The target is a lipocalin-like domain-containing protein from Alphaproteobacteria.

Target sequence: MTRRASGLAKAFQGRWRIVEMDLWDNDYLDLLEPAYITFAGEHDGRFVFGAVQGSLDVRYGSRDGSACAEFSWEGLNDADPACGRGWVMLGTAGRLVGHIFIHNSDDSGFVAEPD

Starting antibody Fv, numbered sequentially along each chain: VH: QVQLQESGAELVRPGASVKLSCKASGYTSTKAVMNWVKQRPGQGLEWIGNIFPGDDKINYNQKFKDKATLTVDKSSNTAYIQLSSPTSEDSAVYYCTRDEETKTYWGQGTTLTVSA VL: DIQLTQSPALMSASPGEKVTMTCSASSSITRVYWYQQKPRSSPKPWIYLASFLISGVPARFSGSGSGTSYSLTISSMEAEDAATYYCQQIPNLIATFGGGTKLELK

The two are predicted to dock like this:
């Protein structure tokens, strides 16, 4: 068992308010509810932005001196089943900086803050 | 790869408002954050606050909320700190820092002396 | 506001000695950073997220801890390691520094 992997998960744990996305404006982000991404436990999480929502399957690591969470997700885009992938890095200013991909569809960078 | 150039040393009288600058150059991200840090002679580091140029969000250390005003000029990529009603307690080195996603860059520091 | 208390405030070590300094938080934290500062120089990032070394930091340095207690360890002191070390945390976008530990060469 590596204590390093557990420590990385803890650094991301909690609820993060998505405050900006590259592809969508702020009016869209909070369409269903205030946009967010959560990380919990060793592999779990969830996000909502606009009409998109998903459950995460997360893997934590370190890349080039930075902590990183990589994930796949499944859920809905509006009423349609959707899935995809993404990654997030923990910025030194206390924000998350990451990217969400919708399978065979749009992708966007995002920024999140502690909620 | 990012360079921070702070304004030169300042000597001011008590009560004379002062504004320090920090210009960022090199490759910079639109998601970067500018911070200010105070260090009095022989003392530790105190974080003053930050400003997020992309969305103009500003956070202050409560201790400095009535002392410091942070601003940014996006066109010149320059951050500013203005100190109101300076006293001898404000004599210090003021560092600007820039958080470029996962890396932090420090300026050389600006020495402010408030004459007694 | 979370307070960070570093101890000892001042310590010395001979070349080759193991050095350990601590950073204690008034409540549980998860994101701890360490900086090294030498006289007349700006602080340098040293360790991020408690245990990851910044590029260029010698492998003799390590960081550890969780909850309210974190430490920076030098496995074998070298003369160039004499400096002041600060811990920092950033809850809710508000950063806080510890008071520092000054490490001198004995």
């Amino acid at each position: 068992m590596t204590r390093r992997a557990s420590g990385l998960a803890k650094a991301f744990q909690g609820r993060w308010r998505i405050v900006e996305m590259d592809l969508w404006d702020n009016d869209y982000l909070d369409l269903l509810e205030p946009a967010y991404i959560t990380f919990a436990g060793e592999h779990d999480g969830r996000f909502v932005f606009g009409a998109v929502q998903g459950s995460l399957d997360v893997r934590y690591g370190s890349r080039d001196g930075s902590a990183c969470a990589e994930f796949s997700w499944e859920g809905l885009n509006d009423a349609d089943p959707a899935c995809g992938r993404g990654w997030v890095m923990l910025g030194t200013a206390g924000r998350l900086v990451g990217h969400i991909f919708i399978h065979n569809s749009d992708d966007s960078g995002f920024v999140a803050e502690p909620d | 790869q990012v360079q921070l150039q702070e304004s030169g040393a300042e000597l001011v009288r008590p009560g004379a408002s002062v504004k320090l600058s920090c210009k960022a150059s090199g490759y910079t991200s639109t998601k970067a954050v500018m911070n200010w840090v105070k260090q009095r002679p022989g003392q530790g580091l105190e974080w003053i606050g930050n400003i997020f140029p992309g969305d103009d969000k500003i956070n202050y250390n409560q201790k400095f909320k009535d002392k410091a005003t942070l601003t940014v000029d996006k066109s010149s990529n320059t951050a500013y700190i203005q100190l109101s009603s300076p006293t001898s307690e404000d004599s210090a080195v003021y560092y600007c820092t820039r958080d470029e996603e996962t890396k932090t860059y420090w300026g050389q520091g600006t020495t402010l002396t408030v004459s007694a | 506001d979370i307070q960070l208390t570093q101890s000892p405030a001042l310590m010395s070590a001979s070349p080759g000695e193991k050095v350990t300094m601590t950073c204690s938080a008034s409540s549980s934290i998860t994101r701890v950073y360490w900086y090294q500062q030498k006289p007349r120089s700006s602080p340098k990032p040293w360790i991020y997220l408690a245990s990851f070394l910044i590029s260029g930091v010698p492998a003799r340095f390590s960081g550890s801890g969780s909850g309210t207690s974190y430490s920076l360890t030098i496995s074998s002191m070298e003369a160039e390691d004499a400096a002041t070390y600060y811990c920092q945390q950033i809850p809710n976008l508000i950063a806080t520094f510890g008071g520092g530990t000054k490490l001198e060469l004995k």

All structures and binding effects here come from calculation, not experiment.

What does H:K31R + H:E101Y + H:K103I do? Computed binding goes down. On the heavy chain (H: and L: mark the antibody, while target residues have no prefix), H:R31 adds a salt bridge to E20 beside the one to D22. H:Y101 packs against M89 and V97, and H:I103 reaches G65. But H:D99 stops packing on T92 and H:T102 leaves M89, so the additions may come at the expense of CDR-H3's fit.

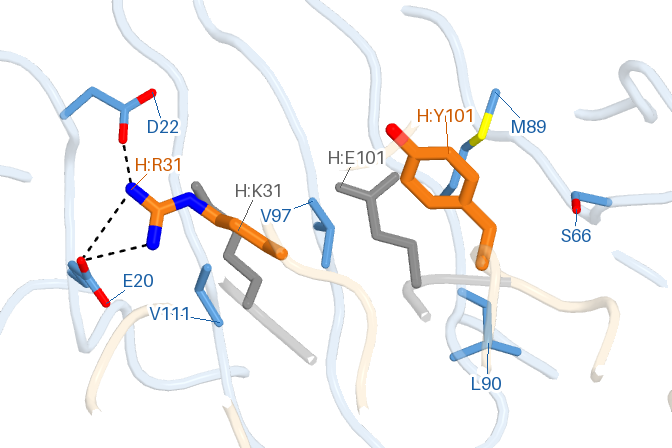
H:K31R and H:E101Y near E20, D22, M89 and V97, with old side chains gray, new ones orange and target residues blue. In every panel, a dashed line is a polar contact in that particular model; the description keeps to bonds found in a majority of the models.

How does L:R31L fare in CDR-L1? The calculation favors it, making this mutant the incumbent, the design to beat. Both side chains pack against L90, but leucine probably suits that greasy neighbor better than a charged arginine does.

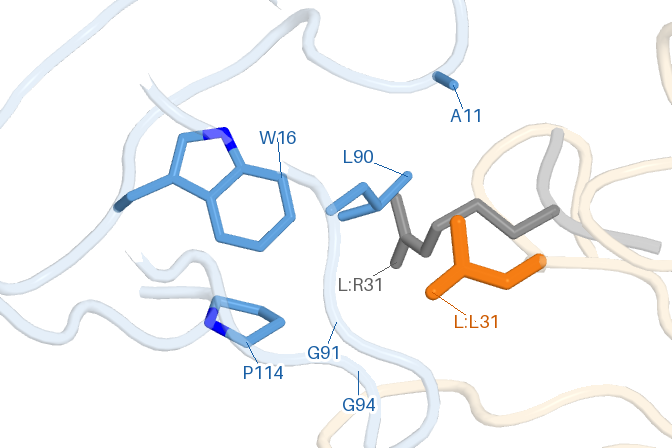
L:R31L beside A11, W16 and L90.

What about H:K31R + H:F52M + H:E101D? Computed binding rises, and all three carry forward. H:R31 keeps V111 and trades the D22 salt bridge for a backbone hydrogen bond to R95. H:M52 only grazes the target where phenylalanine packed on A93 and R95, while H:D101 preserves glutamate's contacts. Nearby, L:Y48 gains a hydrogen bond to the L90 backbone, and H:D55 loses both its salt bridge to R95 and its unfavorable closeness to E113. No single mutation can claim the gain.

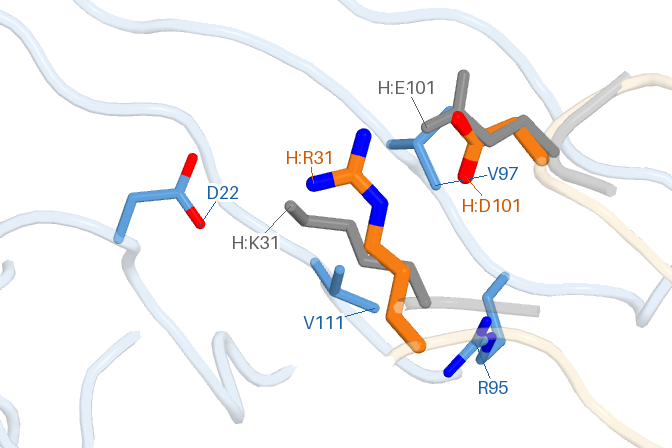
H:E101D and H:K31R with D22, R95, V97 and V111.

What happens with H:D101G in CDR-H3? Computed binding drops sharply. Glycine keeps the backbone-to-backbone hydrogen bond with T92 but loses further hydrogen bonding to it and the packing on V97. L:Y48 also lets go of the L90 backbone. The side chain may matter both for contact and for steadying the loop.

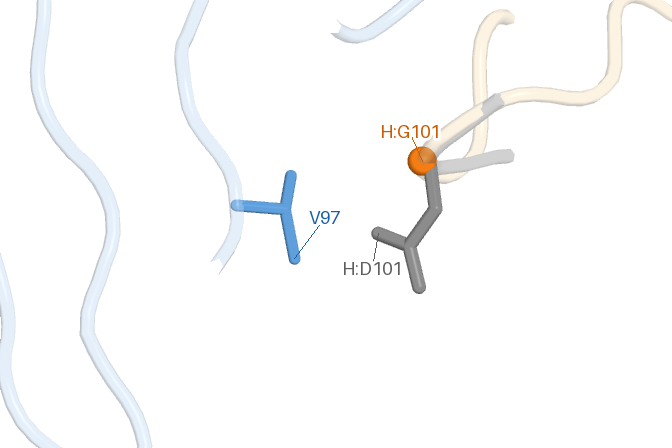
H:D101G next to V97.

How does the calculation treat H:D99V + L:L31I + L:F52K? It strongly disfavors the mutant, which has no reliable bound position. Valine cannot replace H:D99's hydrogen bond to T92, lysine removes a ring that lay across L8, S62 and G65 through A67, and isoleucine reshapes the side chain facing L90. Any of these could contribute.

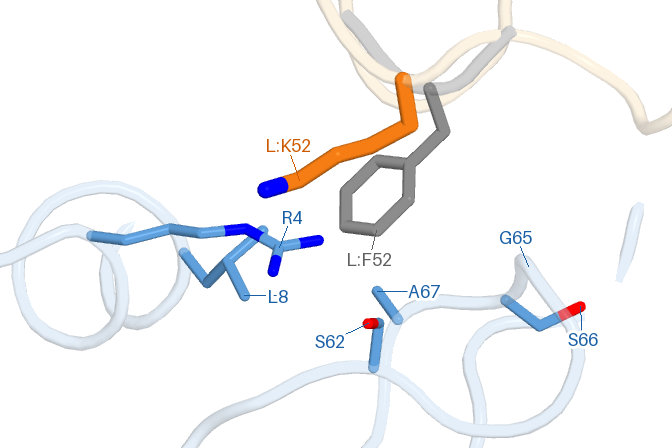
L:F52K, overlaid on the earlier pose, with L8, S62, G65, S66 and A67.

Where does H:R31G + H:D101Y + L:L31Y land? Below the incumbent in computed binding. H:G31 keeps the backbone bond to R95 but no longer covers V111. H:Y101 retains aspartate's contacts and L:Y31 adds A11, while H:T102 slips off S66. Lost packing is a plausible cost, though the mutations cannot be separated.

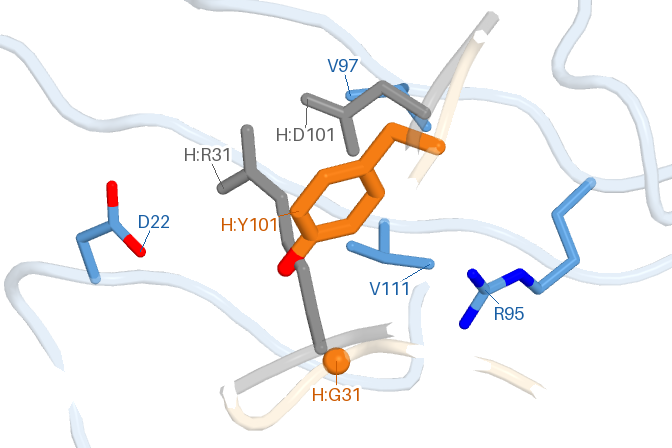
H:D101Y and H:R31G with R95, V97 and V111.

And H:D99Y + L:Y33L + L:I90H? Computed binding falls steeply, and the complex cannot be placed with confidence. In the incumbent, H:D99 hydrogen-bonds to T92, L:Y33 bonds to the G91 backbone and packs on T92, and L:I90 rests on A93. Changing all three probably dismantles the pocket around this target loop.

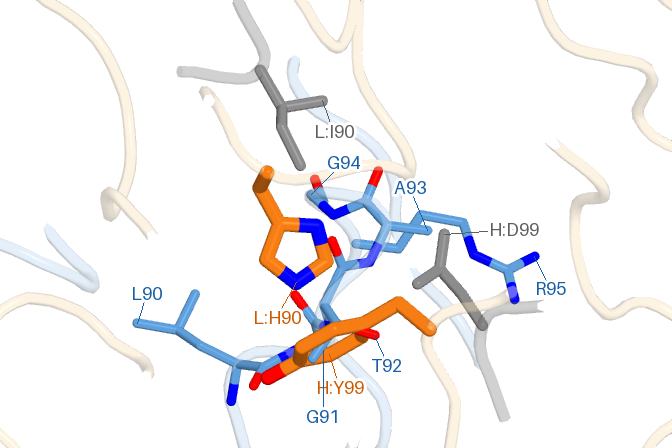
H:D99Y and L:I90H, overlaid on the earlier pose, around G91, T92 and A93.

What is the effect of L:L93F in CDR-L3? It is disfavored by the calculation. Phenylalanine keeps leucine's packing on E113 and P114 and adds R95. The contacts alone do not explain the decline, although the rigid ring may fit less comfortably.

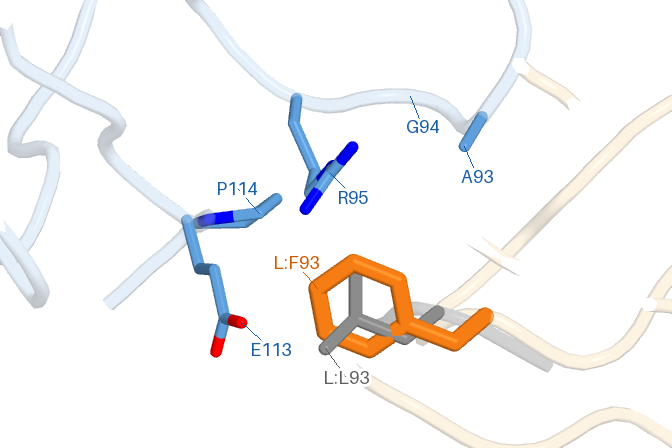
L:L93F beside R95, E113 and P114.

How does H:T102Y compare? Computed binding goes down a long way. Tyrosine keeps M89 and exchanges S66 for V97, but hydrogen bonds vanish around it: one from H:D101 to T92, and those from L:Y33 and L:Y48 to the G91 and L90 backbones. The larger side chain seems to push its neighbors out of place.

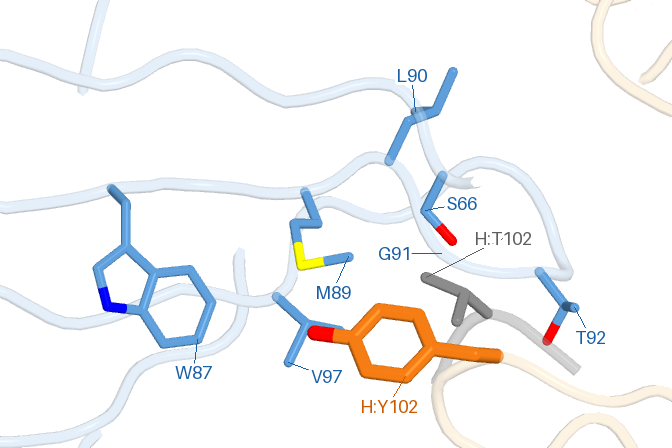
H:T102Y among S66, M89, T92 and V97.

What comes of H:G54S in CDR-H2? Computed binding goes up, and the mutant becomes the incumbent. Glycine had no lasting contact, whereas serine packs against V19 and E20 and hydrogen-bonds to E20. A small hydroxyl apparently suits this acidic spot, even though H:D55 ends up near the like-charged E113 again.

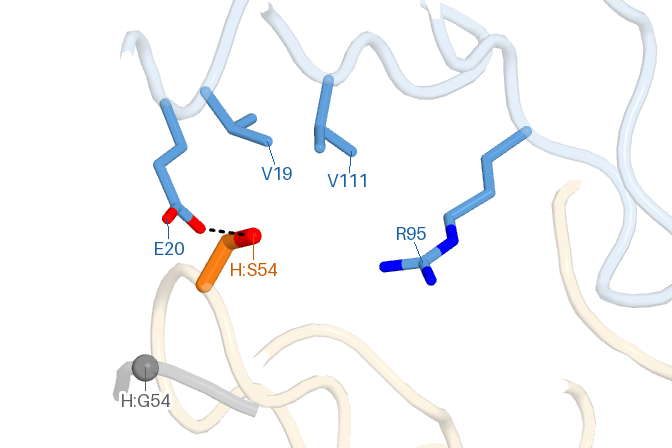
H:G54S beside V19 and E20.

Which way does L:N92L move things? Computed binding goes down. Leucine packs on P114, which asparagine only brushed. Elsewhere, H:S54 switches its hydrogen bond from E20 to E113, and H:R31 gains a salt bridge to D22. These exchanges offer no clear reason for the loss.

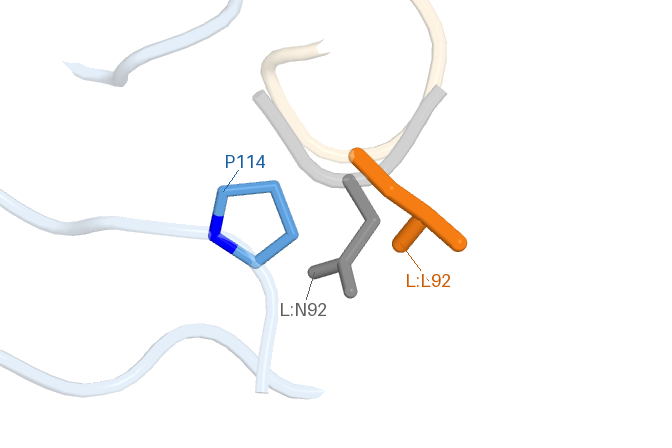
L:N92L next to P114.

What about the pair H:E100D + L:A95K? The calculation strongly disfavors it and finds no trustworthy pose. Neither original residue steadily touches the target, so lost contacts cannot explain this. An effect on the shape of the CDR3 loops is possible.

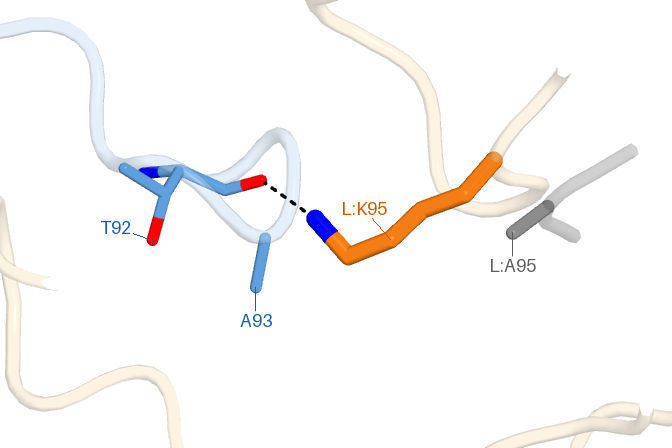
L:A95K near T92 and A93.

What does L:L49S do in CDR-L2? Computed binding stays about level, and the incumbent stands. Serine gives up leucine's packing on A67 and L90, merely skimming A67. Meanwhile H:M52 packs on R95, H:R31 pairs with D22, and H:S54 moves from E20 to E113. Either these shifts compensate or the leucine contributes little.

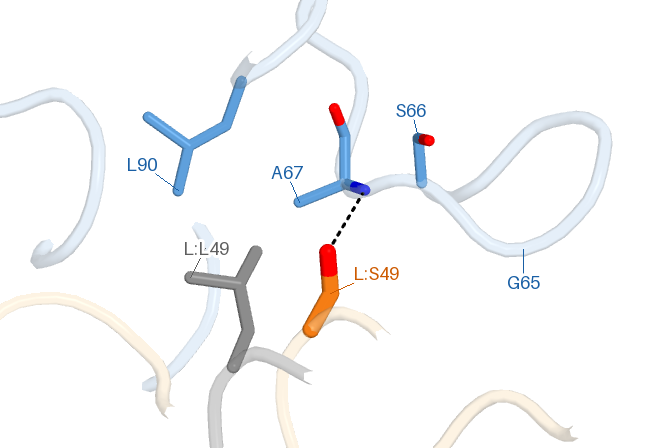
L:L49S with A67 and L90.

How does L:I54T + L:N92L + L:A95K turn out? Computed binding is far lower. L:K95 hydrogen-bonds to the T92 backbone, L:L92 grazes T92 through G94, and L:T54, like the isoleucine, stays clear of the target. The whole binder shifts, and H:S54 loses V19 and E20. That displacement may outweigh the new bond.

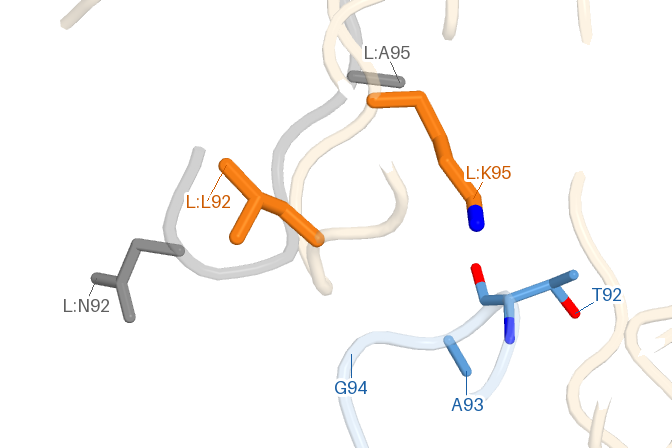
L:N92L and L:A95K near T92, A93 and G94, with the old binder overlaid on the mutant's pose.

What follows from H:V33I in CDR-H1? A large fall in computed binding. Valine packs on A93, but isoleucine contacts R95 instead, and H:S54 comes away from V19 and E20. The space beside A93 appears too tight for even one more carbon.

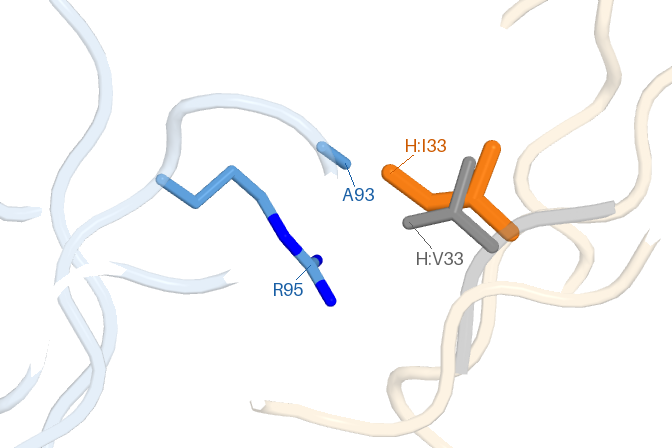
H:V33I beside A93 and R95.

And H:S54G + H:D99G? This mutant is heavily disfavored, with no dependable predicted pose. It strips away the side chains that hydrogen-bond to E20 and T92. Earlier designs docked with H:G54, so suspicion falls mainly on the loss of H:D99.

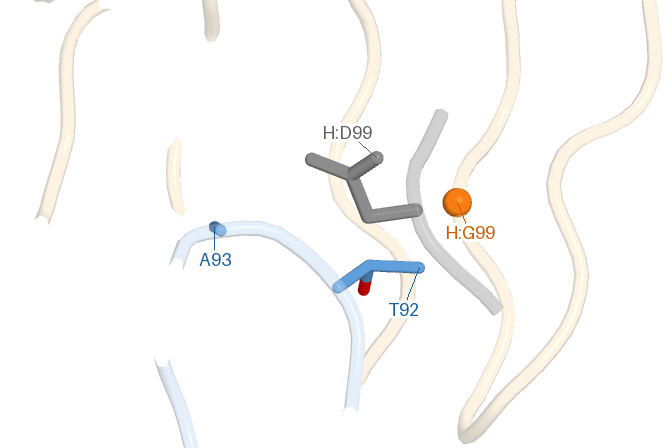
H:D99G near T92 and A93.

What does L:P91R + L:A95K do in CDR-L3? Computed binding improves, and both mutations are kept. L:K95 reaches the T92 backbone with a hydrogen bond that alanine could not make. The backbone of H:K103 also bonds to T92, and H:V33 and H:M52 pack on R95. L:R91, like the proline, has no steady contact. Since L:A95K also appeared in two strongly disfavored mutants, any benefit seems to depend on its company.

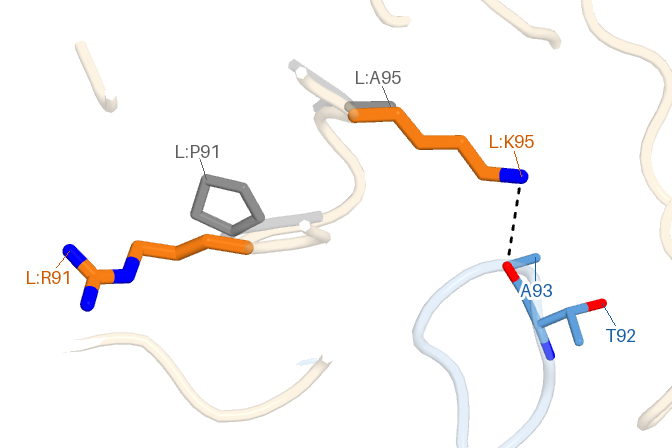
L:A95K and L:P91R near T92 and A93.

This mutant is the best overall, with a confidently modelled interface and computed binding far above the start. It carries H:K31R + H:F52M + H:G54S + H:E101D + L:R31L + L:P91R + L:A95K.

Final sequence: VH: QVQLQESGAELVRPGASVKLSCKASGYTSTRAVMNWVKQRPGQGLEWIGNIMPSDDKINYNQKFKDKATLTVDKSSNTAYIQLSSPTSEDSAVYYCTRDEDTKTYWGQGTTLTVSA VL: DIQLTQSPALMSASPGEKVTMTCSASSSITLVYWYQQKPRSSPKPWIYLASFLISGVPARFSGSGSGTSYSLTISSMEAEDAATYYCQQIRNLIKTFGGGTKLELK

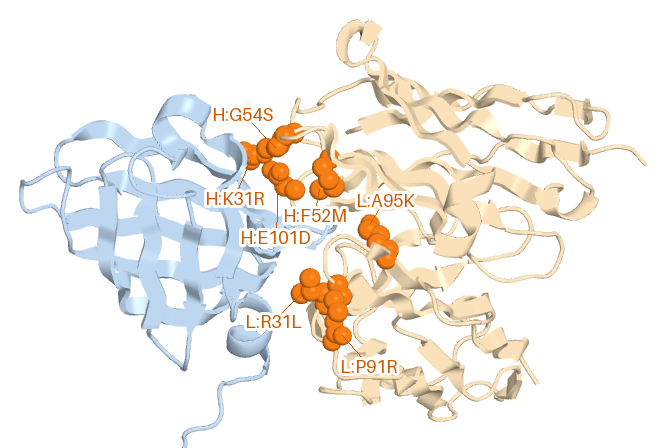
The final complex, with the target pale blue, the binder pale orange and the changed side chains as orange spheres.

The predictions favor a binder that closes snugly around the target's T92 and A93 loop. T92 takes hydrogen bonds from H:D99, H:D101, H:T104, L:K95 and the H:K103 backbone, while H:V33 and L:I90 give A93 compact hydrophobic partners. Aspartate at H:99 looks especially worth keeping: every mutant replacing it lost a reliable pose, although each carried other mutations too.

Around that core, the calculation prefers leucine to arginine at L:31 against L90, a small hydroxyl at H:54 near V19 and E20, threonine at H:102 against M89, and leucine at L:93 against P114. Arginine at H:31 covers V111, though it was never tested alone.

The changes to avoid are extra bulk at H:33, H:102 or L:93, glycine at H:101, and leucine at L:92. On this target, a new contact often fails to raise computed binding, particularly when it disturbs the fit around T92 and A93.